Researcher: The site on YebG, a protein from Gammaproteobacteria, mixes oily helical side chains with charged residues and a loop with polar backbone groups. How does a minibinder cover the first kind without stranding the others away from water?

The target sequence is MAVVAKWMCDRDNSMFDSKKDADAYDKMLELGEQFSELLHRHIPGVDEAKAEEFGIFLARNKDLLAQACKGKPEVLNELISDDDKVHQLAKEA

The starting binder is SEDERLAKENAKTAKEFNQAVKDFLDAAKKGDKKAIKETKKDIGKKLNNHLSVLLAMTKSPALSKKVIAVAIRIFASFLVFASTLKKDNQ

Structure prediction before any mutation:
Amino acid sequence: MAVVAKWMCDRDNSMFDSKKDADAYDKMLELGEQFSELLHRHIPGVDEAKAEEFGIFLARNKDLLAQACKGKPEVLNELISDDDKVHQLAKEA
Amino acid sequence: SEDERLAKENAKTAKEFNQAVKDFLDAAKKGDKKAIKETKKDIGKKLNNHLSVLLAMTKSPALSKKVIAVAIRIFASFLVFASTLKKDNQ
């Protein structure tokens, strides 16, 4: 019988196989909260729950966001090109 | 299909949001304080609609990459909007 260690993020009880992954997840949620606060502070009338979900989504994708901010917008083409190829194929058919 | 319906609604709400941001930038360029206030409200309304559609799209595996691209574009537009507000305060 092997002993298996798990780490839990106490924000949402998510379980991870390593402390490193649990810490990274916790930092991601904290970043999402900061994005949500930034949006809510500057744009009146946005629903609080929607701002929260959007902030978390941005934080989950922070590496692509950071690359785009460094002036490498071509990384966004990886996300768009599959969709564009499907649209283009549908037009030709 | 639900994916096709969401994609069409996303295009509509994206267009409306982008136009609202453009109207705000035009008002700020003119220094029209009344129009700035009105367009800022409109941005909030249009963003709320756009996010509703975007978040519904997150539930579709077929749309997941599209959602990421749209989310980043929304955030980029927000950064331009926020930087314009700081210049107006200076």

Modeller: All structures and binding outcomes here are computed predictions, with nothing measured. The binder meets the target through its second and third helices. Each step is compared with the running best, initially the starting design.

Researcher: Binder L51, in helix 2, lies against target K50 and F54, and K65, in helix 3, against target L79. Does L51Q/K65H strengthen or weaken the complex?

Modeller: It is predicted to weaken it. No reliable pose emerges, so the new contacts are unknown. Polar glutamine may cover target F54 poorly, though K65H could contribute.

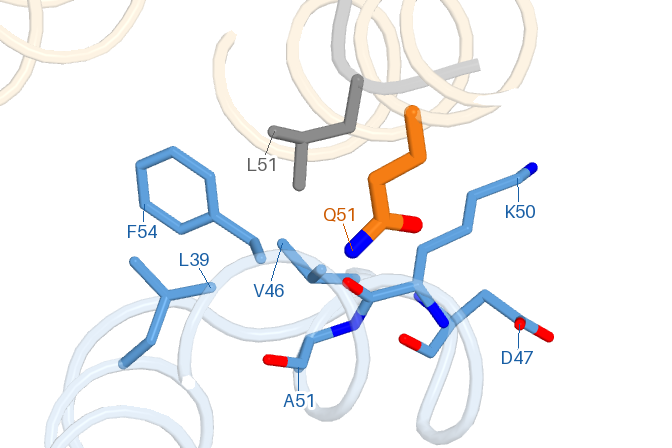
L51Q overlaid on the earlier pose, with the old side chain gray, the new one orange, and target residues including K50 and F54 blue. The close-ups each come from a single predicted structure, whose polar contacts are dashed; the discussion ignores those that don't recur across predictions.

Researcher: In helix 2, L47 touches target I43 and V46, while T58 touches target F57. Does binding rise after L47Y/T58V?

Modeller: No, predicted binding falls, and the binder's placement is uncertain. Tyrosine may be too bulky or polar for leucine's niche, but the two effects cannot be separated.

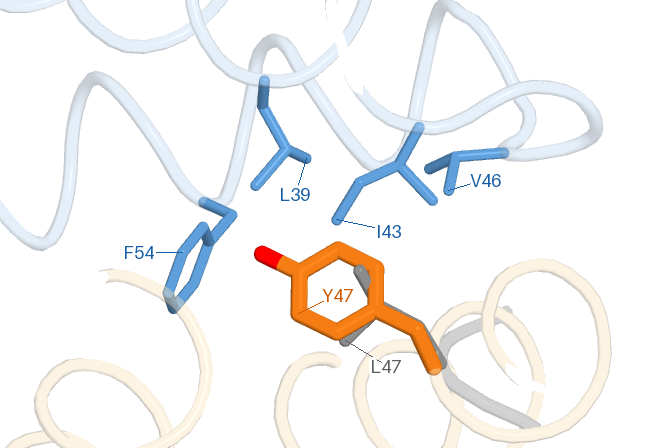
L47Y overlaid on the earlier pose, near target L39, I43 and V46.

Researcher: F78, in helix 3, contacts target L38, L39, H42 and I43. Does F78I improve binding?

Modeller: Yes, in the prediction, and it becomes the running best. I78 keeps target L39 and I43, while binder F75 gains target L38 and binder A82 gains target H42. Removing the ring probably lets neighbouring side chains settle closer.

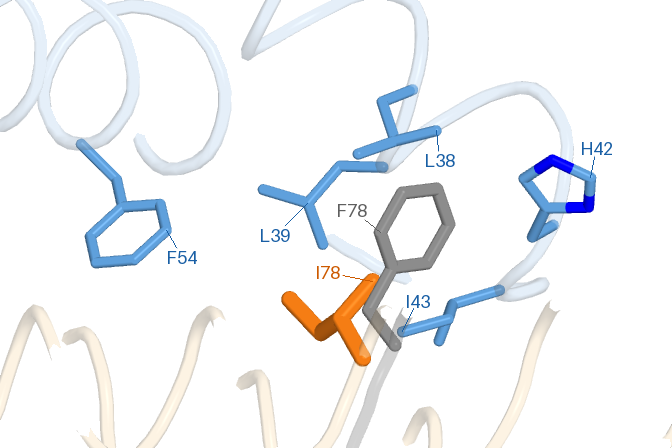
F78I among target L38, L39, H42, I43 and F54.

Researcher: On that helix, A76 has no steady partner, and F81 meets target H42 and I43. Is binding worse or better with A76F/F81I?

Modeller: Better, as modelled, so both changes carry forward. F76 reaches target A68 and C69, and I81 retains target I43. The added ring plausibly covers unused nonpolar surface, although trimming position 81 may also help.

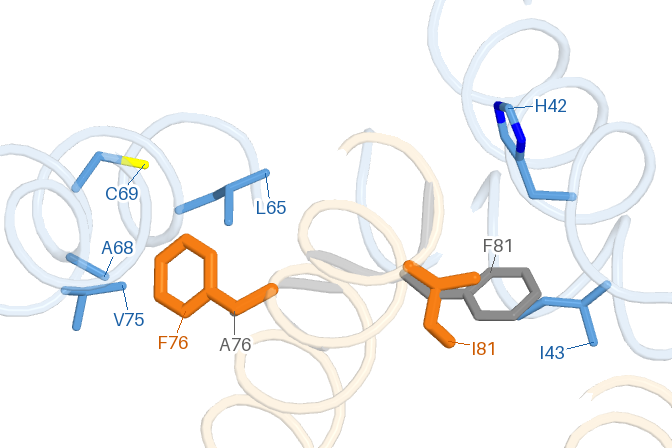
A76F/F81I with target H42, I43, A68 and C69.

Researcher: K30, in helix 1, makes no lasting contact, and I81 rests on target I43. How does K30V/I81W change affinity?

Modeller: It probably lowers it sharply, by the prediction. V30 still has no partner, while W81 touches target H42 and I43 and the binder shifts. Accommodating tryptophan may disturb the wider fit, though that change is not isolated.

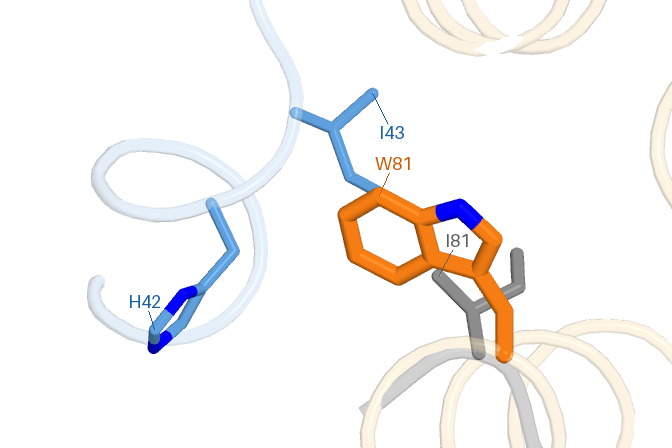
I81W beside target H42 and I43.

Researcher: K40, in helix 2, leans on P44 in the target's loop. Would K40F be a gain or a loss for binding?

Modeller: A predicted loss. F40 touches target I43 as well as P44, and binder N48 gains target V46. These added contacts do not explain the decline.

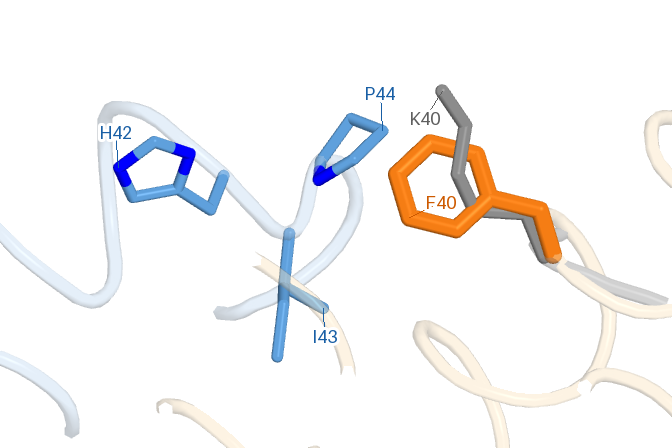
K40F near target H42, I43 and P44.

Researcher: S52, in helix 2, hydrogen-bonds to target K50, while V80, in helix 3, lacks a steady contact. Does S52D/V80K strengthen or weaken the complex?

Modeller: It does neither in the prediction, so the running best stands. D52 lies against target K50 and forms a salt bridge, and K80 stays free. Binder N48 adds a hydrogen bond to the target's G45 backbone and touches V46. The cost of stripping water from the charges may offset the bridge.

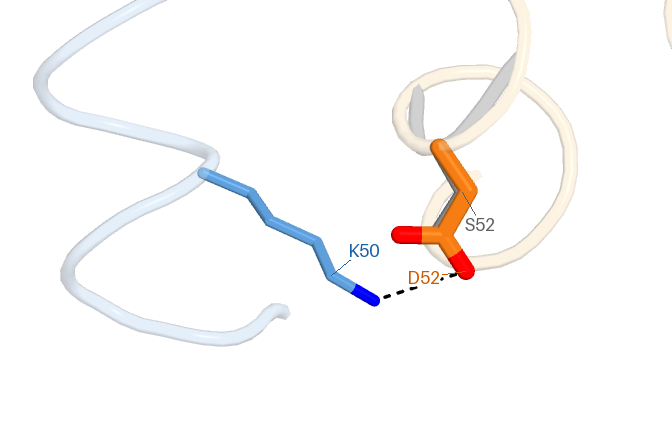
S52D beside target K50.

Researcher: S83, in helix 3, has no regular partner on the target. Does binding rise after S83H?

Modeller: No, computed binding stays flat. Histidine finds no partner either, which probably explains the indifference.

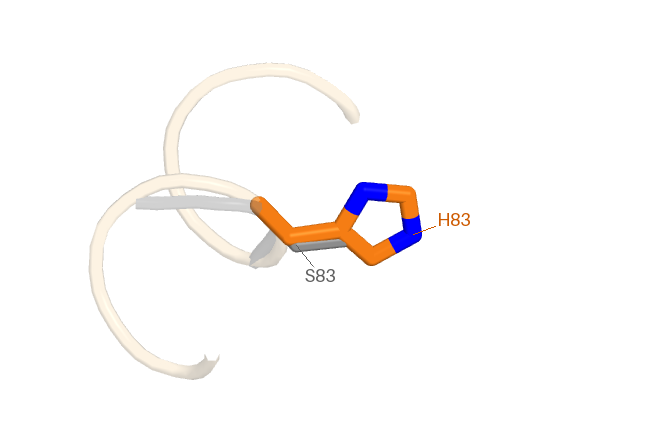
S83H, with no target residue close enough to draw.

Researcher: Binder L47 now contacts target L39, I43 and V46, and L51 contacts target K50 and F54. Does L47K/L51F improve binding?

Modeller: No, it makes predicted binding far worse, leaving no dependable pose. Lysine would put a charge among oily side chains, and phenylalanine might crowd target F54. Either could be responsible.

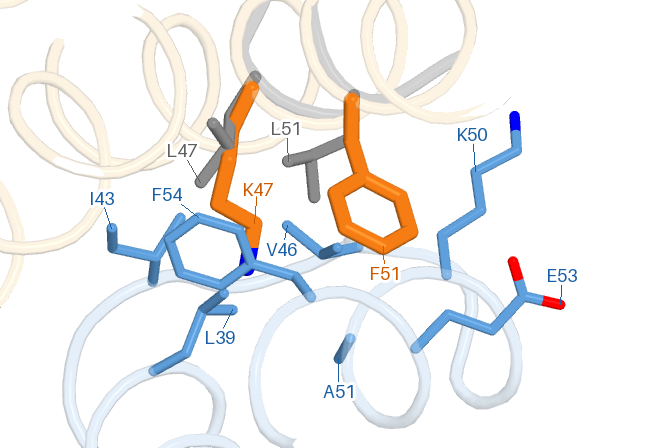
L47K/L51F overlaid on the earlier pose, with target L39, I43, V46, K50 and F54.

Researcher: In helix 2, N48 hydrogen-bonds to the target's D47 backbone, and L55 lies along target K50 and E53. Is binding worse or better with N48F/L55F?

Modeller: Much worse, as computed, and the new contacts cannot be assigned. Phenylalanine's side chain cannot replace asparagine's hydrogen bond, which is one likely cost. Extra bulk at 55 may be another.

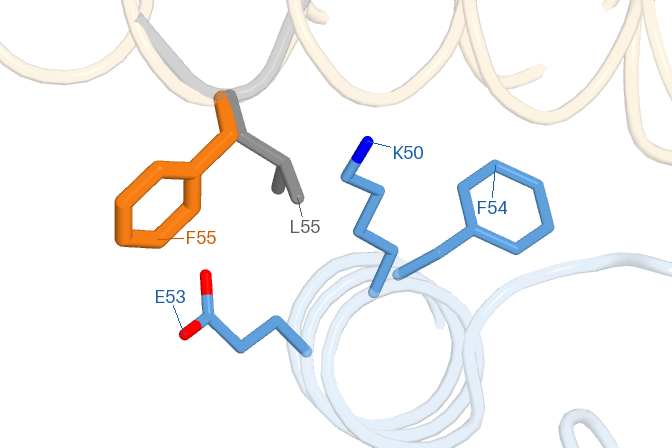
L55F overlaid on the earlier pose, near target K50, E53 and F54.

Researcher: L85, late in helix 3, only grazes target H42. How does L85S change affinity?

Modeller: Predicted affinity is about unchanged. Serine also brushes target H42, and binder N48 picks up target V46. Such a marginal contact at 85 probably contributes little.

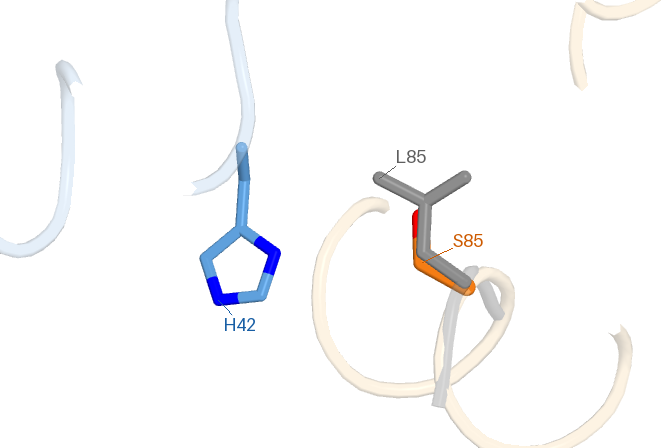
L85S beside target H42.

Researcher: Binder K40 rests on target P44, and V67, in helix 3, on target F57. Would K40H/V67A be a gain or a loss?

Modeller: A predicted gain for binding, and both changes join the running best. H40 keeps target P44 and hydrogen-bonds to the target's H42 backbone, while A67 still touches target F57. Histidine offers a polar ring, which may explain the contrast with phenylalanine, but the smaller alanine could also ease the fit.

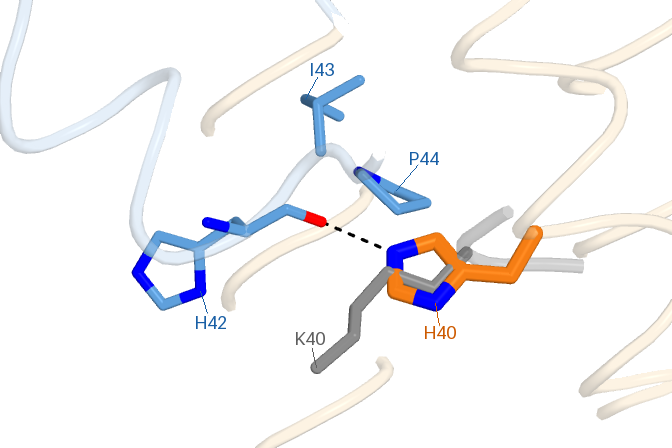
K40H with target H42, I43 and P44.

Researcher: In helix 3, L79 skims target L38, and I81 touches target I43. Does L79K/I81V strengthen or weaken the complex?

Modeller: Neither, as modelled. K79 has no steady contact, V81 keeps target I43, and binder I78 also meets that residue. A smaller branched side chain seems sufficient at 81.

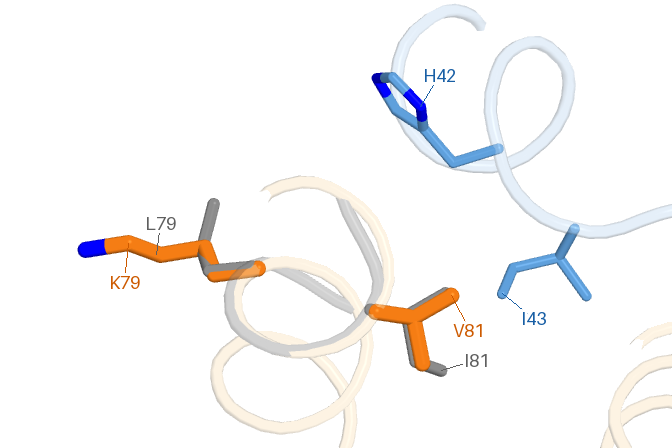
L79K/I81V with target H42 and I43.

Researcher: Binder L55 touches target K50 and E53, while V80 remains unengaged. Does binding rise after L55V/V80R?

Modeller: No, it is expected to stay level. V55 keeps only target E53, and R80 finds no partner. Target F54 loses binder L54 but gains binder A71, so the rearranged packing may balance out.

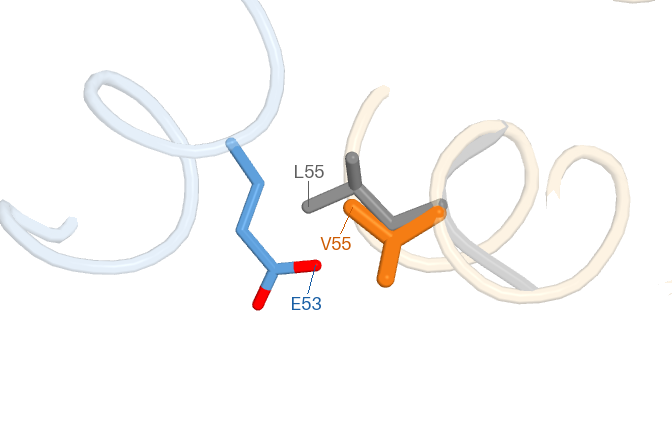
L55V beside target E53.

Researcher: The binder's own I43, in helix 2, meets the target's I43, and binder T58 meets target F57. Does I43Y/T58I improve binding?

Modeller: No, modelled binding worsens. Both replacements keep those partners. Binder N48 gains target V46 and binder I78 gains target I43, while binder L85 loses target H42. The larger side chains may fit less comfortably, but the contacts give no clear cause.

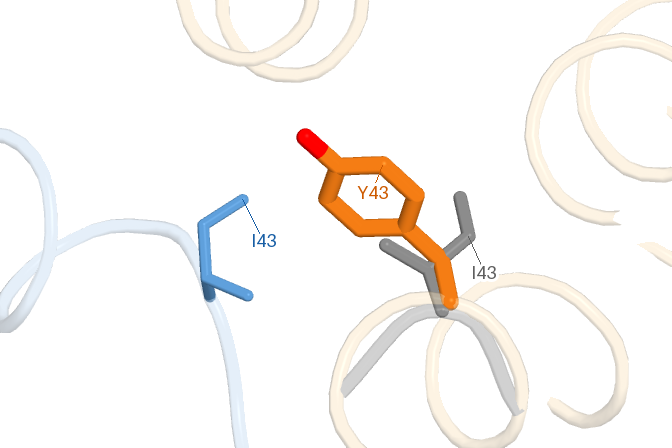
Binder I43Y beside target I43.

Researcher: D88, at the end of helix 3, makes no persistent target contact. Is binding worse or better with D88L?

Modeller: Neither; the prediction is essentially unchanged. Binder I78 gains target I43, but L88 stays unengaged, probably too distant for its oily surface to matter.

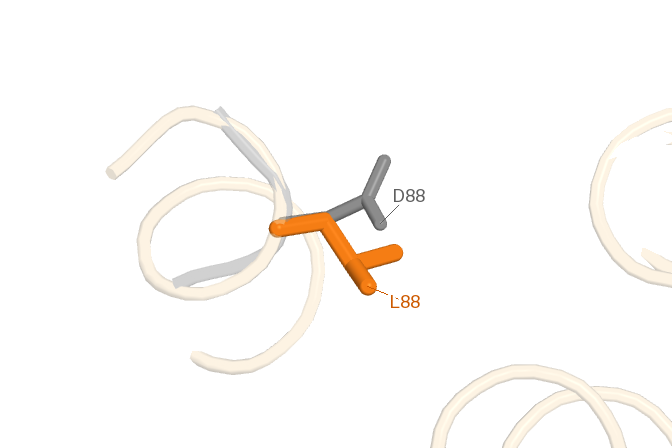
D88L, with no target residue near enough to show.

Researcher: K41, in helix 2, just brushes target P44. How does K41L change affinity?

Modeller: It probably leaves it unchanged, by the computation. L41 settles against target P44, while binder A69 and A71 reach target L79 and F54, respectively. The contacts do not reveal why this brings no benefit.

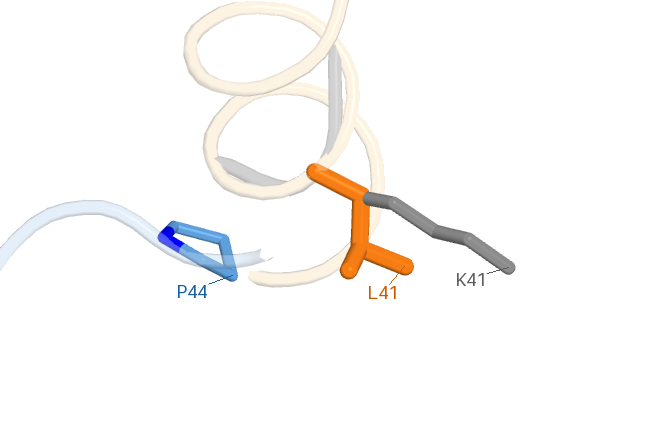
K41L beside target P44.

Researcher: Binder A67 sits against target F57, and S83 has no steady contact. Would A67W/S83A be a gain or a loss?

Modeller: A loss in predicted binding. W67 still touches target F57, and A83 remains free. Since position 83 tolerates histidine, crowding by tryptophan is the likelier cause.

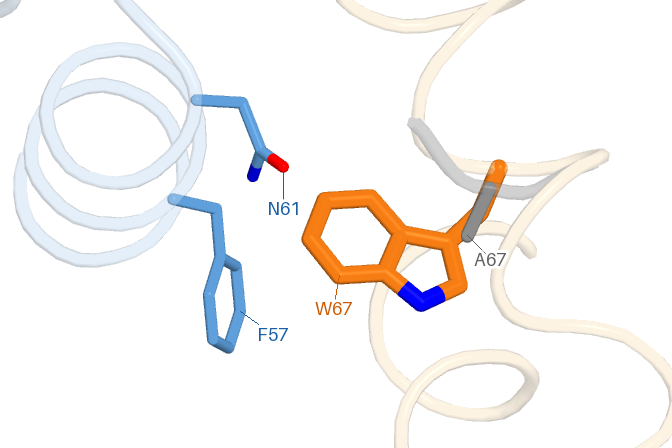
A67W near target F57 and N61.

Researcher: Binder V80 still lacks a target partner. Does V80K alone strengthen or weaken the complex?

Modeller: It is predicted to do neither. Lysine makes no lasting contact, consistent with this position lying outside the interface.

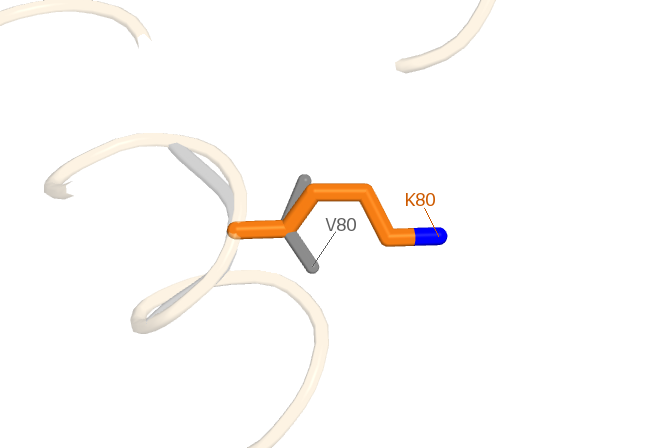
V80K, with no target residue within drawing range.

Researcher: Which design comes out best overall?

Modeller: The one carrying K40H/V67A/A76F/F78I/F81I. Its predicted binding is far better than the start's, and its interface is modelled with confidence.

Its sequence is SEDERLAKENAKTAKEFNQAVKDFLDAAKKGDKKAIKETHKDIGKKLNNHLSVLLAMTKSPALSKKAIAVAIRIFFSILVIASTLKKDNQ

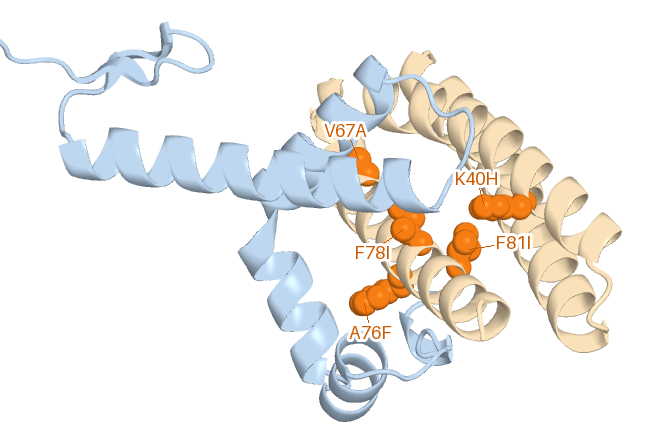
The final complex, with the target pale blue, the binder pale orange and side chains differing from the start as orange spheres.

Researcher: What does this target want from a binder?

Modeller: The predictions favor a closely fitted nonpolar face with a few polar anchors. On helix 2, aliphatic I43, L47, L51 and L54 together cover target L39, I43, V46 and F54. Binder H40 and N48 supply hydrogen bonds to the target's backbone, and S52 supplies one to target K50.

On helix 3, they favor rings at 75 and 76, where F75 meets target F35, L38, L58 and L65, and F76 reaches target C69. Branched aliphatic side chains suit 78, against target L38, L39 and F54, and 81, against target I43. A small residue suits 67, beside target F57. Several of these preferences rest on paired changes or on contacts alone.

The predictions discourage tryptophan at 67 or 81, phenylalanine at 40, giving up the hydrogen bond at 48, and replacing the leucines at 47 and 51 with polar or aromatic residues. Changes at 80, 83, 85 and 88 show little effect, and an added contact or salt bridge does not by itself mean better predicted binding.